# Fitting a minibinder to interleukin-17C

The surface this binder covers on interleukin-17C is largely oily. A helix bearing isoleucine and methionine side chains lies beside strands rich in leucine and aromatic residues, with lysines along one edge. The target comes from the Cobitinae loaches, and the sequence here may represent just one domain.

Target sequence: MPEQIKWTLLFCGVGIVCCWNLVEGNRVGCFDNSEGFGKIQQKMLRAMLVSRHAPVRSANHRERTCKHFLSELSSVRLSSEIKHRSLAPWRTRIVEDPEMIPSRYEEAECLCDGCIINGALNHSYNSVPVTQMMLFLKKVKCLSDPSKYSFKIEYKEVAVGCTCVVPSS

Starting minibinder, 66 residues: VKDEDEKRLFMYIAPVDNPSSDSANMFSSDEDFEEVLKDMLEDEDDDDVKEILLALLQIVEEEEKN

Modelled complex:
Amino acid sequence: MPEQIKWTLLFCGVGIVCCWNLVEGNRVGCFDNSEGFGKIQQKMLRAMLVSRHAPVRSANHRERTCKHFLSELSSVRLSSEIKHRSLAPWRTRIVEDPEMIPSRYEEAECLCDGCIINGALNHSYNSVPVTQMMLFLKKVKCLSDPSKYSFKIEYKEVAVGCTCVVPSS
Amino acid sequence: VKDEDEKRLFMYIAPVDNPSSDSANMFSSDEDFEEVLKDMLEDEDDDDVKEILLALLQIVEEEEKN
Repeated sequence: MPEQIKWTLLFCGVGIVCCWNLVEGNRVGCFDNSEGFGKIQQKMLRAMLVSRHAPVRSANHRERTCKHFLSELSSVRLSSEIKHRSLAPWRTRIVEDPEMIPSRYEEAECLCDGCIINGALNHSYNSVPVTQMMLFLKKVKCLSDPSKYSFKIEYKEVAVGCTCVVPSS
Repeated sequence: VKDEDEKRLFMYIAPVDNPSSDSANMFSSDEDFEEVLKDMLEDEDDDDVKEILLALLQIVEEEEKN
């Protein structure tokens, strides 16, 4: 069966008007309201900040190499943070895409290729990202009117941390 | 290792009592994303913006059925 236009009924309360959204393939809606799209993106980002006290640490200030991180292990700035206590430590970077909801998210990036074992880098083990599938809503062209936009769901594997593993054989 | 044990390991990457945690995005499940959209719809006064929010909710709710 080809993907086709579907009429979808949405109920907004008891005995209330049904709302239709044109479904075309796996795209929904057909809008030209760019200000509304931007407002929703801003509100989504605000909701993310409220539910998480995400550090607005400059990604540039916390840009660490494996070498830099290893040199800091002997100093004190340690860390109650799991990302620095992991045998496969990682940093957090910001990913941005203005065509997405949410338009910004944090992603883990492993600091080293090997693992920190007994205070030293050990290349007999690998640091690998641990990923989680996350749902995004992507702004795409409306098929019935290319001057407008629709939404489609998009899943992305987002690295949420790193773990230390034995190499594959 | 069971799936529950693996999910618990992911949760320890982003401890709840540290909201400045460097780990997981808030939307690790479709239910959290949908709840935020519902809150936005409830608070929105602009009918044109509500129309967009309803479409987003339709997509997310339809995906949860699949």

All structures and binding changes here are computed, not measured in the lab. Each design adds mutations to the best binder so far, called the template.

## Design 1: Ala24 and Glu63

Per the model, changing alanine 24 to isoleucine and glutamate 63 to arginine probably impairs recognition of the target severely. In the template, Glu63 on helix 3 rests against the target's Ile153 and hydrogen bonds to its Tyr155, while loop residue Ala24 has no stable partner. The mutant cannot be placed reliably. Reversing the charge at an engaged position is the likelier cause, though the mutations are not separated. The template stays.

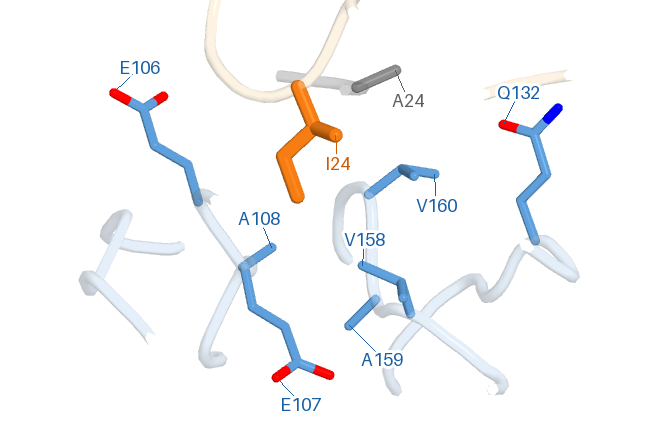
Alanine 24 to isoleucine near the target's Glu106, Gln132 and Val158, with the old side chain gray, the new one orange and target residues blue. Throughout, dashed lines are the polar contacts of just the one model drawn; some don't hold up in repeat predictions, and the text doesn't count them.

## Design 2: Pro19 and Ile52

Mutating proline 19 to isoleucine and isoleucine 52 to glutamate is predicted to make binding far less potent. The binder's Pro19 sits in a loop without lasting contacts, but its Ile52, on helix 3, nestles among the target's Phe31, Asn33, Gly36, Ile40 and Phe151. No convincing bound arrangement emerges, plausibly because a charge is costly to bury there. Both mutations are dropped.

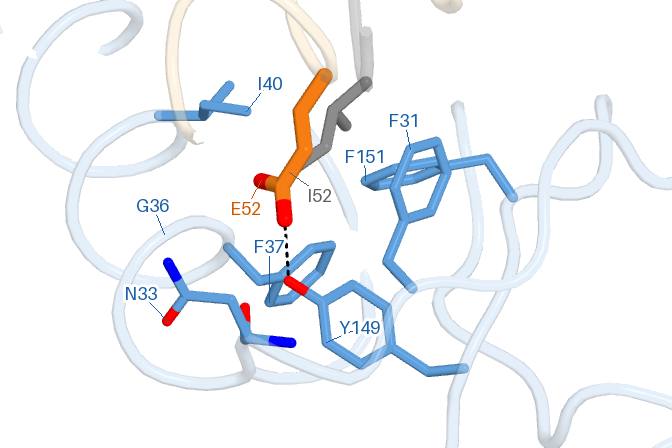
Isoleucine 52 to glutamate among the target's Phe31, Ile40 and Phe151.

## Design 3: Ser20 and Leu37

Serine 20 to tryptophan with leucine 37 to valine is predicted to be affinity-reducing. The new tryptophan gives an idle loop position contacts with the target's Trp90, Val160 and Gly161. On helix 2, however, the shorter valine only grazes the target's Met44, and as the binder shifts, its Leu56 leaves the target's Ile40. New peripheral contacts seem not to repay looser central packing, and the template stands.

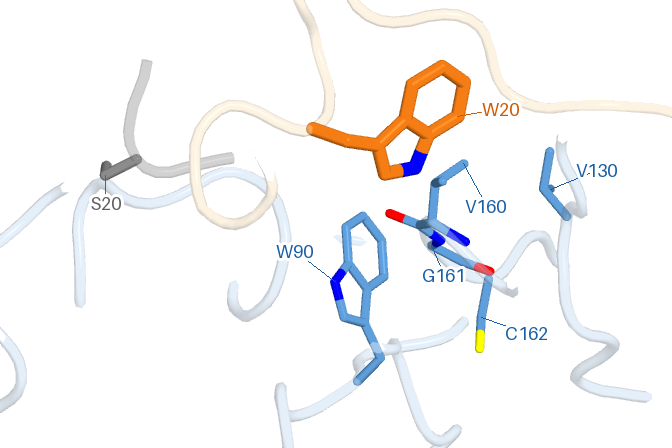
Serine 20 to tryptophan near the target's Trp90, Val160 and Gly161, with the old binder overlaid on the new pose.

## Design 4: Pro15 and Ile52

When proline 15 to glutamate and isoleucine 52 to glutamine are introduced, the modelled complex is about as tight as before. Loop position 15 loses the target's Ile82. The glutamine stays against the target's Phe31, Ile40 and Phe151, and its neutral amide hydrogen bonds to the target's Tyr149 and Asn33 backbone. The binder's Glu51 slips off Phe31. Gains and losses may cancel, and neither mutation is kept.

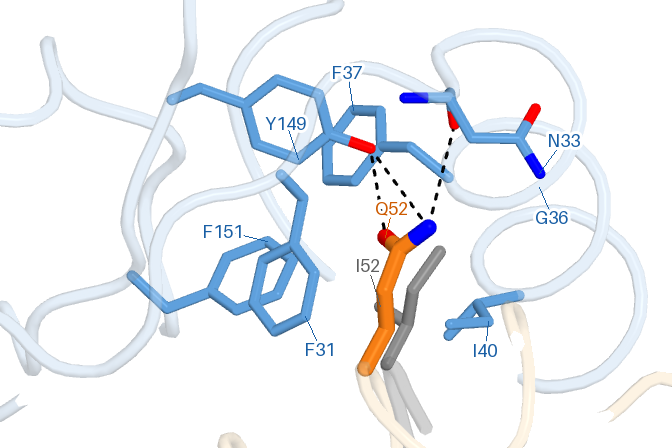
Isoleucine 52 to glutamine beside the target's Phe31, Asn33 and Tyr149.

## Design 5: Ala24 and Glu51

According to the model, alanine 24 to serine with glutamate 51 to phenylalanine probably damages recognition badly. The template's Ala24 has no steady partner, while its Glu51, on helix 3, leans on the target's Phe31. Pairing aromatic rings might look attractive, yet the mutant finds no reliable placement, so contacts cannot explain the loss. The template is unchanged.

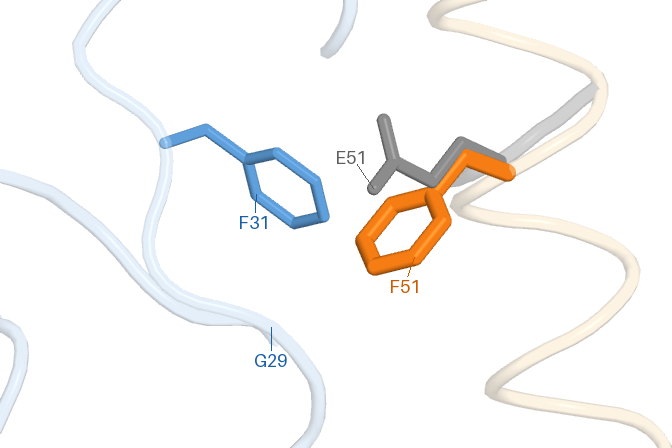
Glutamate 51 to phenylalanine near the target's Gly29 and Phe31.

## Design 6: Asp30 and Met40

Changing aspartate 30 to leucine and methionine 40 to phenylalanine is expected to make the binder more potent. Both sit on helix 2. Where aspartate only brushes the target's Leu135, leucine settles against it. Phenylalanine keeps methionine's contacts with the target's Lys43 and Met44 and extends to its Ala47.

The binder shifts, loosening the packing of its Leu37 and Val60. Better nonpolar coverage plausibly outweighs that, though neither mutation can claim the credit alone. This design becomes the template.

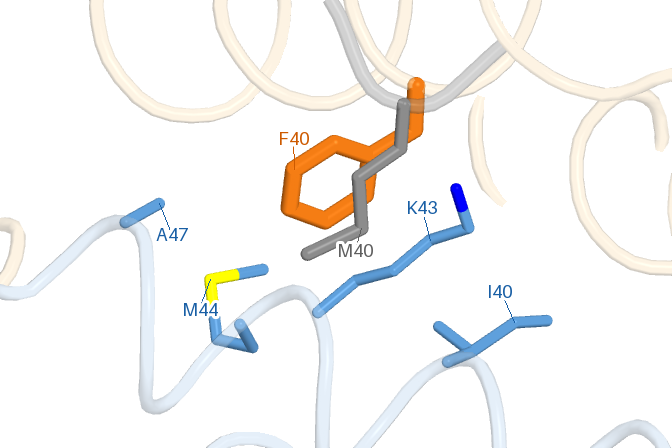
Methionine 40 to phenylalanine beside the target's Lys43, Met44 and Ala47.

## Design 7: Met26 and Glu44

The prediction for methionine 26 to isoleucine with glutamate 44 to asparagine is strongly affinity-reducing. Both are loop positions. Position 26 gives up only a faint contact with the target's Met48, but neutral asparagine cannot replace glutamate's salt bridges to the target's Lys39 and Lys43. That loss is the likelier cause, even though the binder's Asp46 picks up Lys39. The pair is discarded.

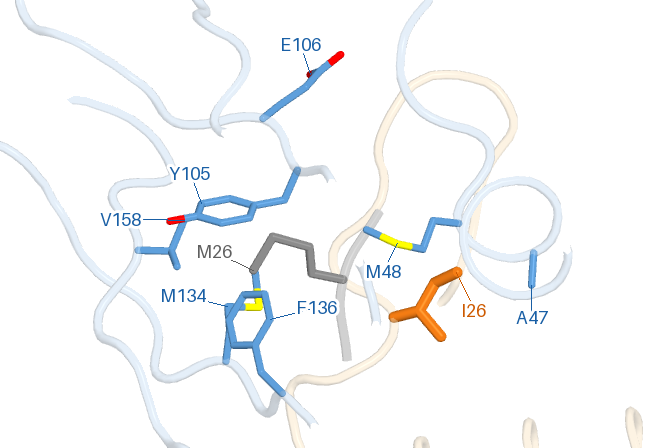
Methionine 26 to isoleucine near the target's Ala47, Met48 and Met134.

## Design 8: Asp22 and Ala24

With aspartate 22 to glutamate and alanine 24 to serine, the predicted complex is essentially no tighter or weaker. Either acid at loop position 22 skims the target around Ser51, and the serine loses a marginal contact with the target's Glu106. Serine's harmlessness here points to the binder's Phe51 as the problem in design 5, albeit on a different template. Neither mutation is adopted.

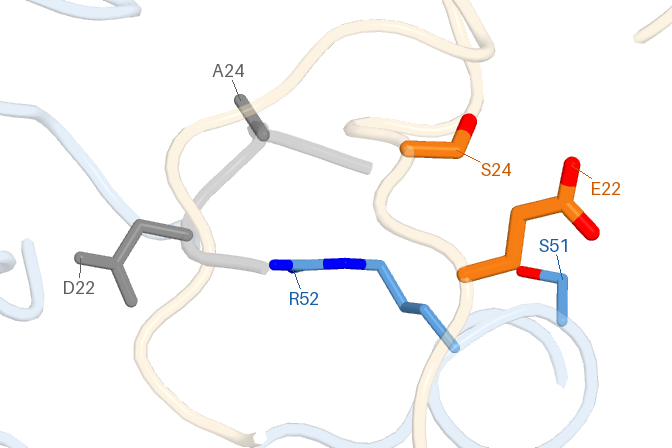
Aspartate 22 to glutamate and alanine 24 to serine near the target's Ser51 and Arg52, with the old binder overlaid on the new pose.

## Design 9: Ile52 and Leu56

Per the model, isoleucine 52 to glutamine with leucine 56 to methionine probably enhances recognition. Glutamine again hydrogen bonds to the target's Tyr149 and Asn33 backbone. One turn along helix 3, the flexible methionine keeps leucine's contacts with the target's Ile40, Leu137 and Phe151 and also reaches its Phe37 and Ile101. Nearby, the binder's Asp48 and Val49 engage the target's Asn33 and Gly36, respectively.

Glutamine brings no net gain in design 4, which suggests methionine matters, but that comparison involves other changes too. Both mutations enter the template.

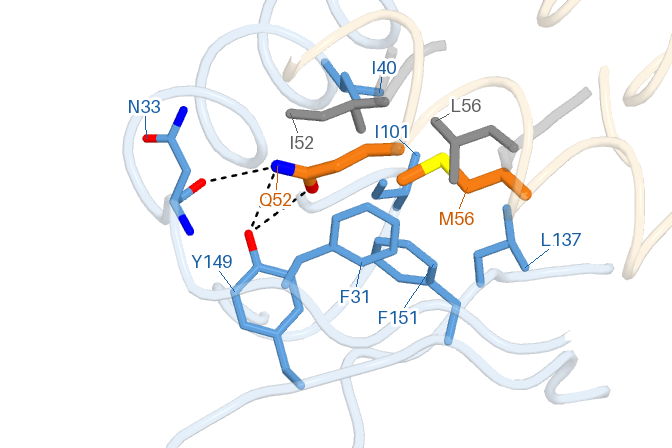
Isoleucine 52 to glutamine and leucine 56 to methionine among the target's Asn33, Ile40, Ile101, Tyr149 and Phe151.

## Design 10: Glu6 and Met26

Glutamate 6 to glycine and methionine 26 to asparagine are predicted to leave the binder about equally potent. Position 6, on helix 1, has no lasting target contact either way. Position 26 trades packing against the target's Ala47 for a light touch on its Met134, and the binder's Phe27 loses the target's Met48. These loop contacts appear dispensable. The template stays.

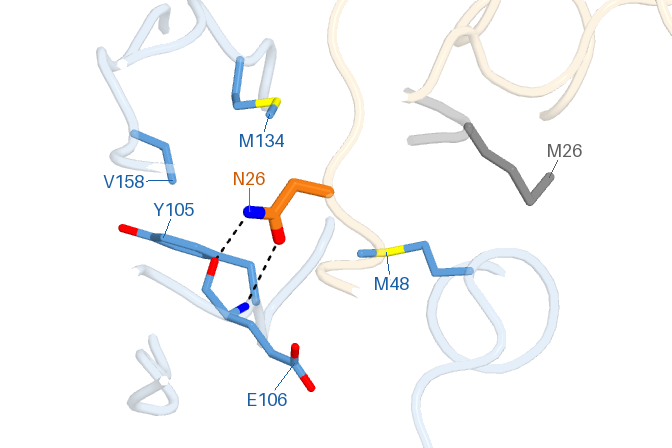
Methionine 26 to asparagine near the target's Met48 and Met134, with the old binder overlaid on the new pose.

## Design 11: Phe10 and Gln58

Phenylalanine 10 to tyrosine with glutamine 58 to arginine is computed to be affinity-neutral. Neither ring at position 10, on helix 1, engages the target. On helix 3, arginine replaces an unengaged glutamine and just reaches the target's Arg27, probably too lightly for the like charges to matter. Nothing is carried forward.

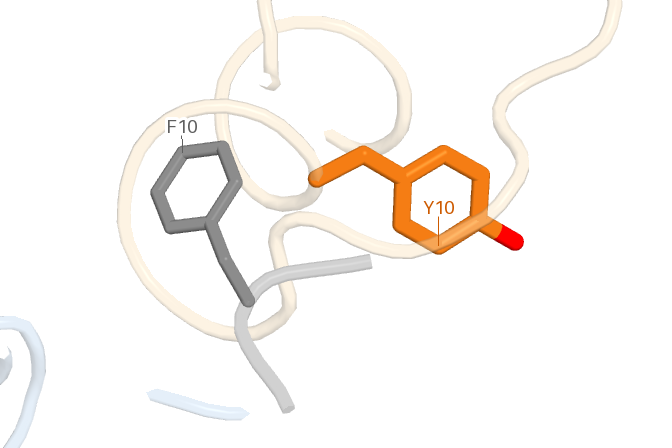
Phenylalanine 10 to tyrosine, with the old binder overlaid on the new pose and no target residue close enough to draw.

## Design 12: Pro19 and Phe27

When proline 19 to isoleucine and phenylalanine 27 to alanine are introduced, the modelled complex holds about equally well. That is surprising, since the binder's Phe27 lies against the target's Met44, Met48 and Pro102 and shares a backbone hydrogen bond with its Leu135. Alanine keeps none of this, and the isoleucine merely grazes the target's Val130. The binder's Met26 finds the target's Tyr155, so the loop may compensate by rearranging. The template is retained.

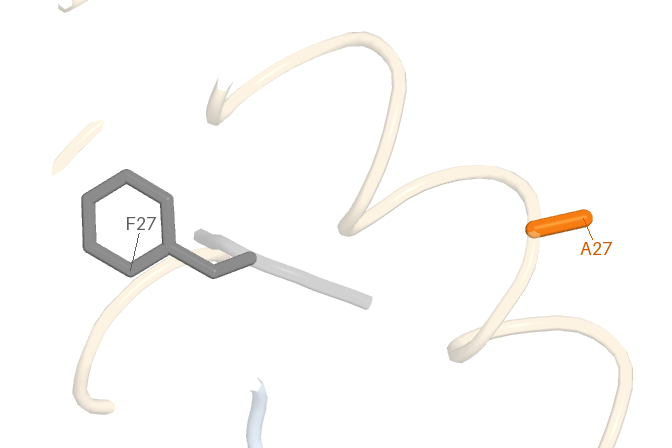
Phenylalanine 27 to alanine, with the old binder overlaid on the new pose and no target residue within drawing range.

## Design 13: Pro19 and Met26

In the model, proline 19 to isoleucine with methionine 26 to asparagine probably leaves recognition intact. Neither new loop residue holds a contact, and the target's Ala47 again loses its methionine partner at little apparent cost. Repeated tolerance of isoleucine at 19 also implicates the binder's Glu52 in design 2. The template stands.

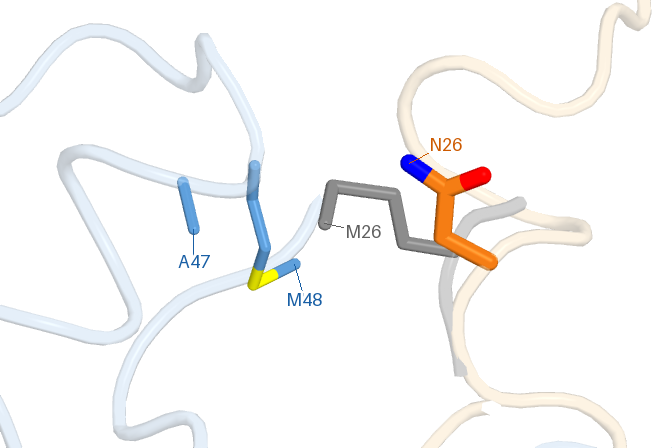
Methionine 26 to asparagine beside the target's Ala47 and Met48.

## Design 14: Lys7 and Met56

Mutating lysine 7 to phenylalanine and methionine 56 to arginine is expected to render the binder much less potent. The template's Lys7, on helix 1, has no stable partner, whereas its Met56 is surrounded by the target's Phe37, Ile40, Ile101, Leu137 and Phe151. The mutant has no dependable bound position, most likely because this oily pocket offers nothing to balance arginine's charge. Both mutations are rejected.

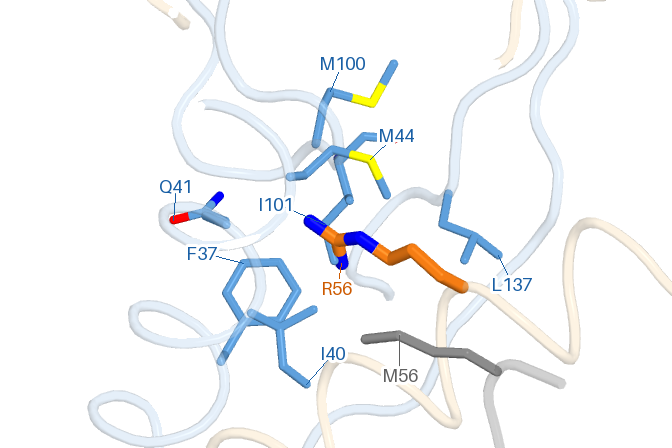
Methionine 56 to arginine among the target's Phe37, Ile40, Ile101 and Leu137, with the variant overlaid on the template's pose.

## Design 15: Phe40 and Met56

Phenylalanine 40 to leucine with methionine 56 to alanine is predicted to reduce affinity. Leucine holds the target's Lys43 and Met44 but misses its Ala47, while alanine retains only the target's Phe151 from methionine's pocket. The binder's Asp48 and Val49 also lose the contacts gained in design 9. Underfilling is a reasonable explanation, though each site's share is unknown. The larger residues stay.

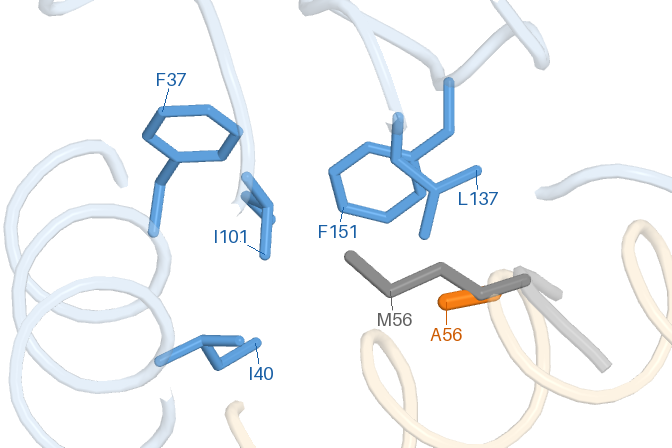
Methionine 56 to alanine among the target's Phe37, Ile40, Ile101, Leu137 and Phe151.

## Design 16: Asn25 and Leu37

With asparagine 25 to histidine and leucine 37 to tyrosine, the computed complex is weaker. Loop position 25 loses a slight contact with the target's Met134, while tyrosine presses against the target's Met44 and Leu137, which leucine only brushes. Contacts alone do not explain the decline, although the bulky ring may nudge the binder aside, since its Val49 leaves the target's Gly36. The template is unchanged.

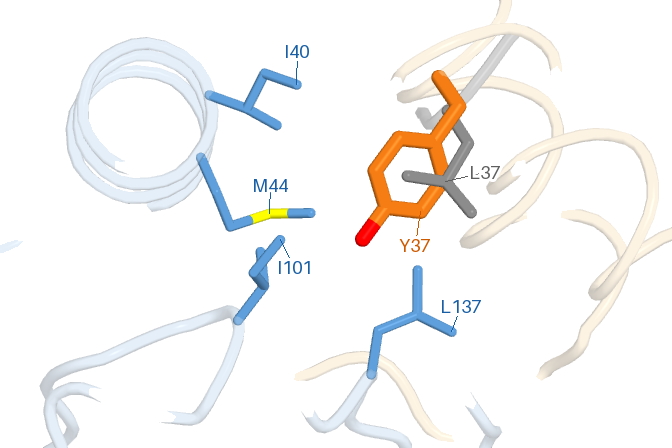
Leucine 37 to tyrosine near the target's Ile40, Met44 and Leu137.

## Design 17: Ile13 and Asp17

Per the model, isoleucine 13 to leucine and aspartate 17 to glutamate probably preserve recognition at about the same level. Position 13, on helix 1, remains unengaged. At the previously free loop position 17, the longer acid approaches the target's Glu81, but any repulsion seems mild, perhaps because water screens it. Neither mutation is kept.

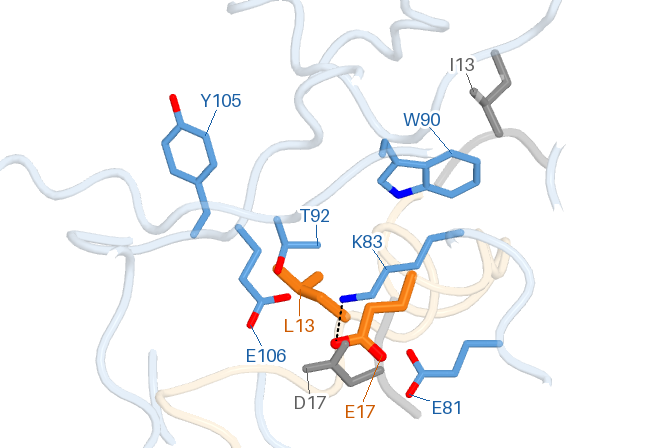
Isoleucine 13 to leucine and aspartate 17 to glutamate near the target's Glu81, Lys83 and Trp90, with the old binder overlaid on the new pose.

## Design 18: Gln58 and Val60

Glutamine 58 to aspartate with valine 60 to tyrosine is predicted to make binding far less potent. Yet both helix 3 positions gain contacts. Aspartate forms a new salt bridge with the target's Arg27, and tyrosine lies against the target's Leu135 and Ile153, where valine only grazes the latter. The large ring may disturb how the helix sits, but the contacts leave the loss unexplained. The template stays.

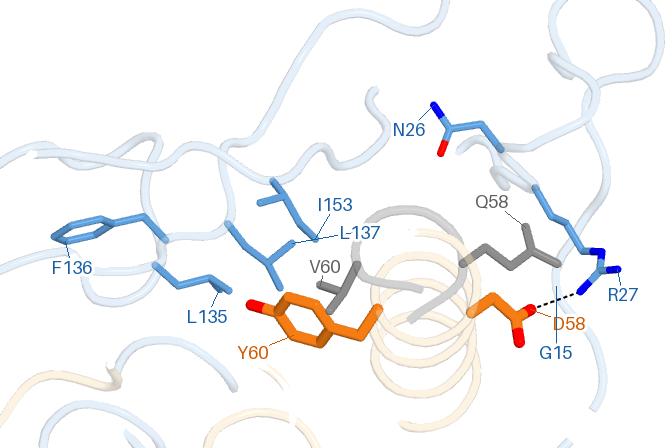
Valine 60 to tyrosine and glutamine 58 to aspartate near the target's Arg27, Leu135 and Ile153.

## What this target wants from a binder

The best predicted binder is design 9, which combines aspartate 30 to leucine, methionine 40 to phenylalanine, isoleucine 52 to glutamine and leucine 56 to methionine.

Its sequence: VKDEDEKRLFMYIAPVDNPSSDSANMFSSLEDFEEVLKDFLEDEDDDDVKEQLLAMLQIVEEEEKN

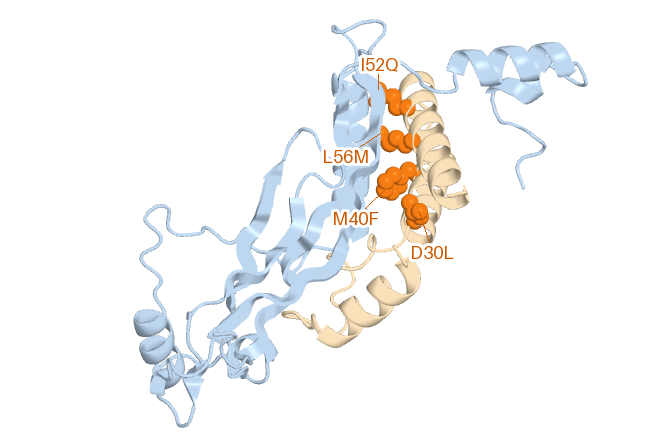
The whole final complex, with the target pale blue, the binder pale orange and side chains that differ from the start as orange spheres.

The predictions favor a hydrophobic interface carried by binder helices 2 and 3. On helix 2, Leu30 covers the target's Leu135, while Phe33, Val36 and Phe40 gather around the target's Met44. On helix 3, position 56 suits a long, flexible, nonpolar side chain that reaches the target's Phe37 and Ile101, supported by the binder's Val49, Leu53, Ala55 and Ile59.

Around that core, the favored design has a neutral hydrogen bonding residue at 52, an acid at 44 facing the target's Lys43, and glutamates at 51 and 63. Helix 1 and the loop after it tolerate many mutations but show no clear gains.

Because the mutations come in pairs, blame is inferred. Still, the predictions argue against charge at binder positions 52 and 56, shrinking 40 and 56 together, valine or tyrosine at 37, and aromatic rings at 51 or 60. Extra contacts seem to help only when the two helices remain well seated.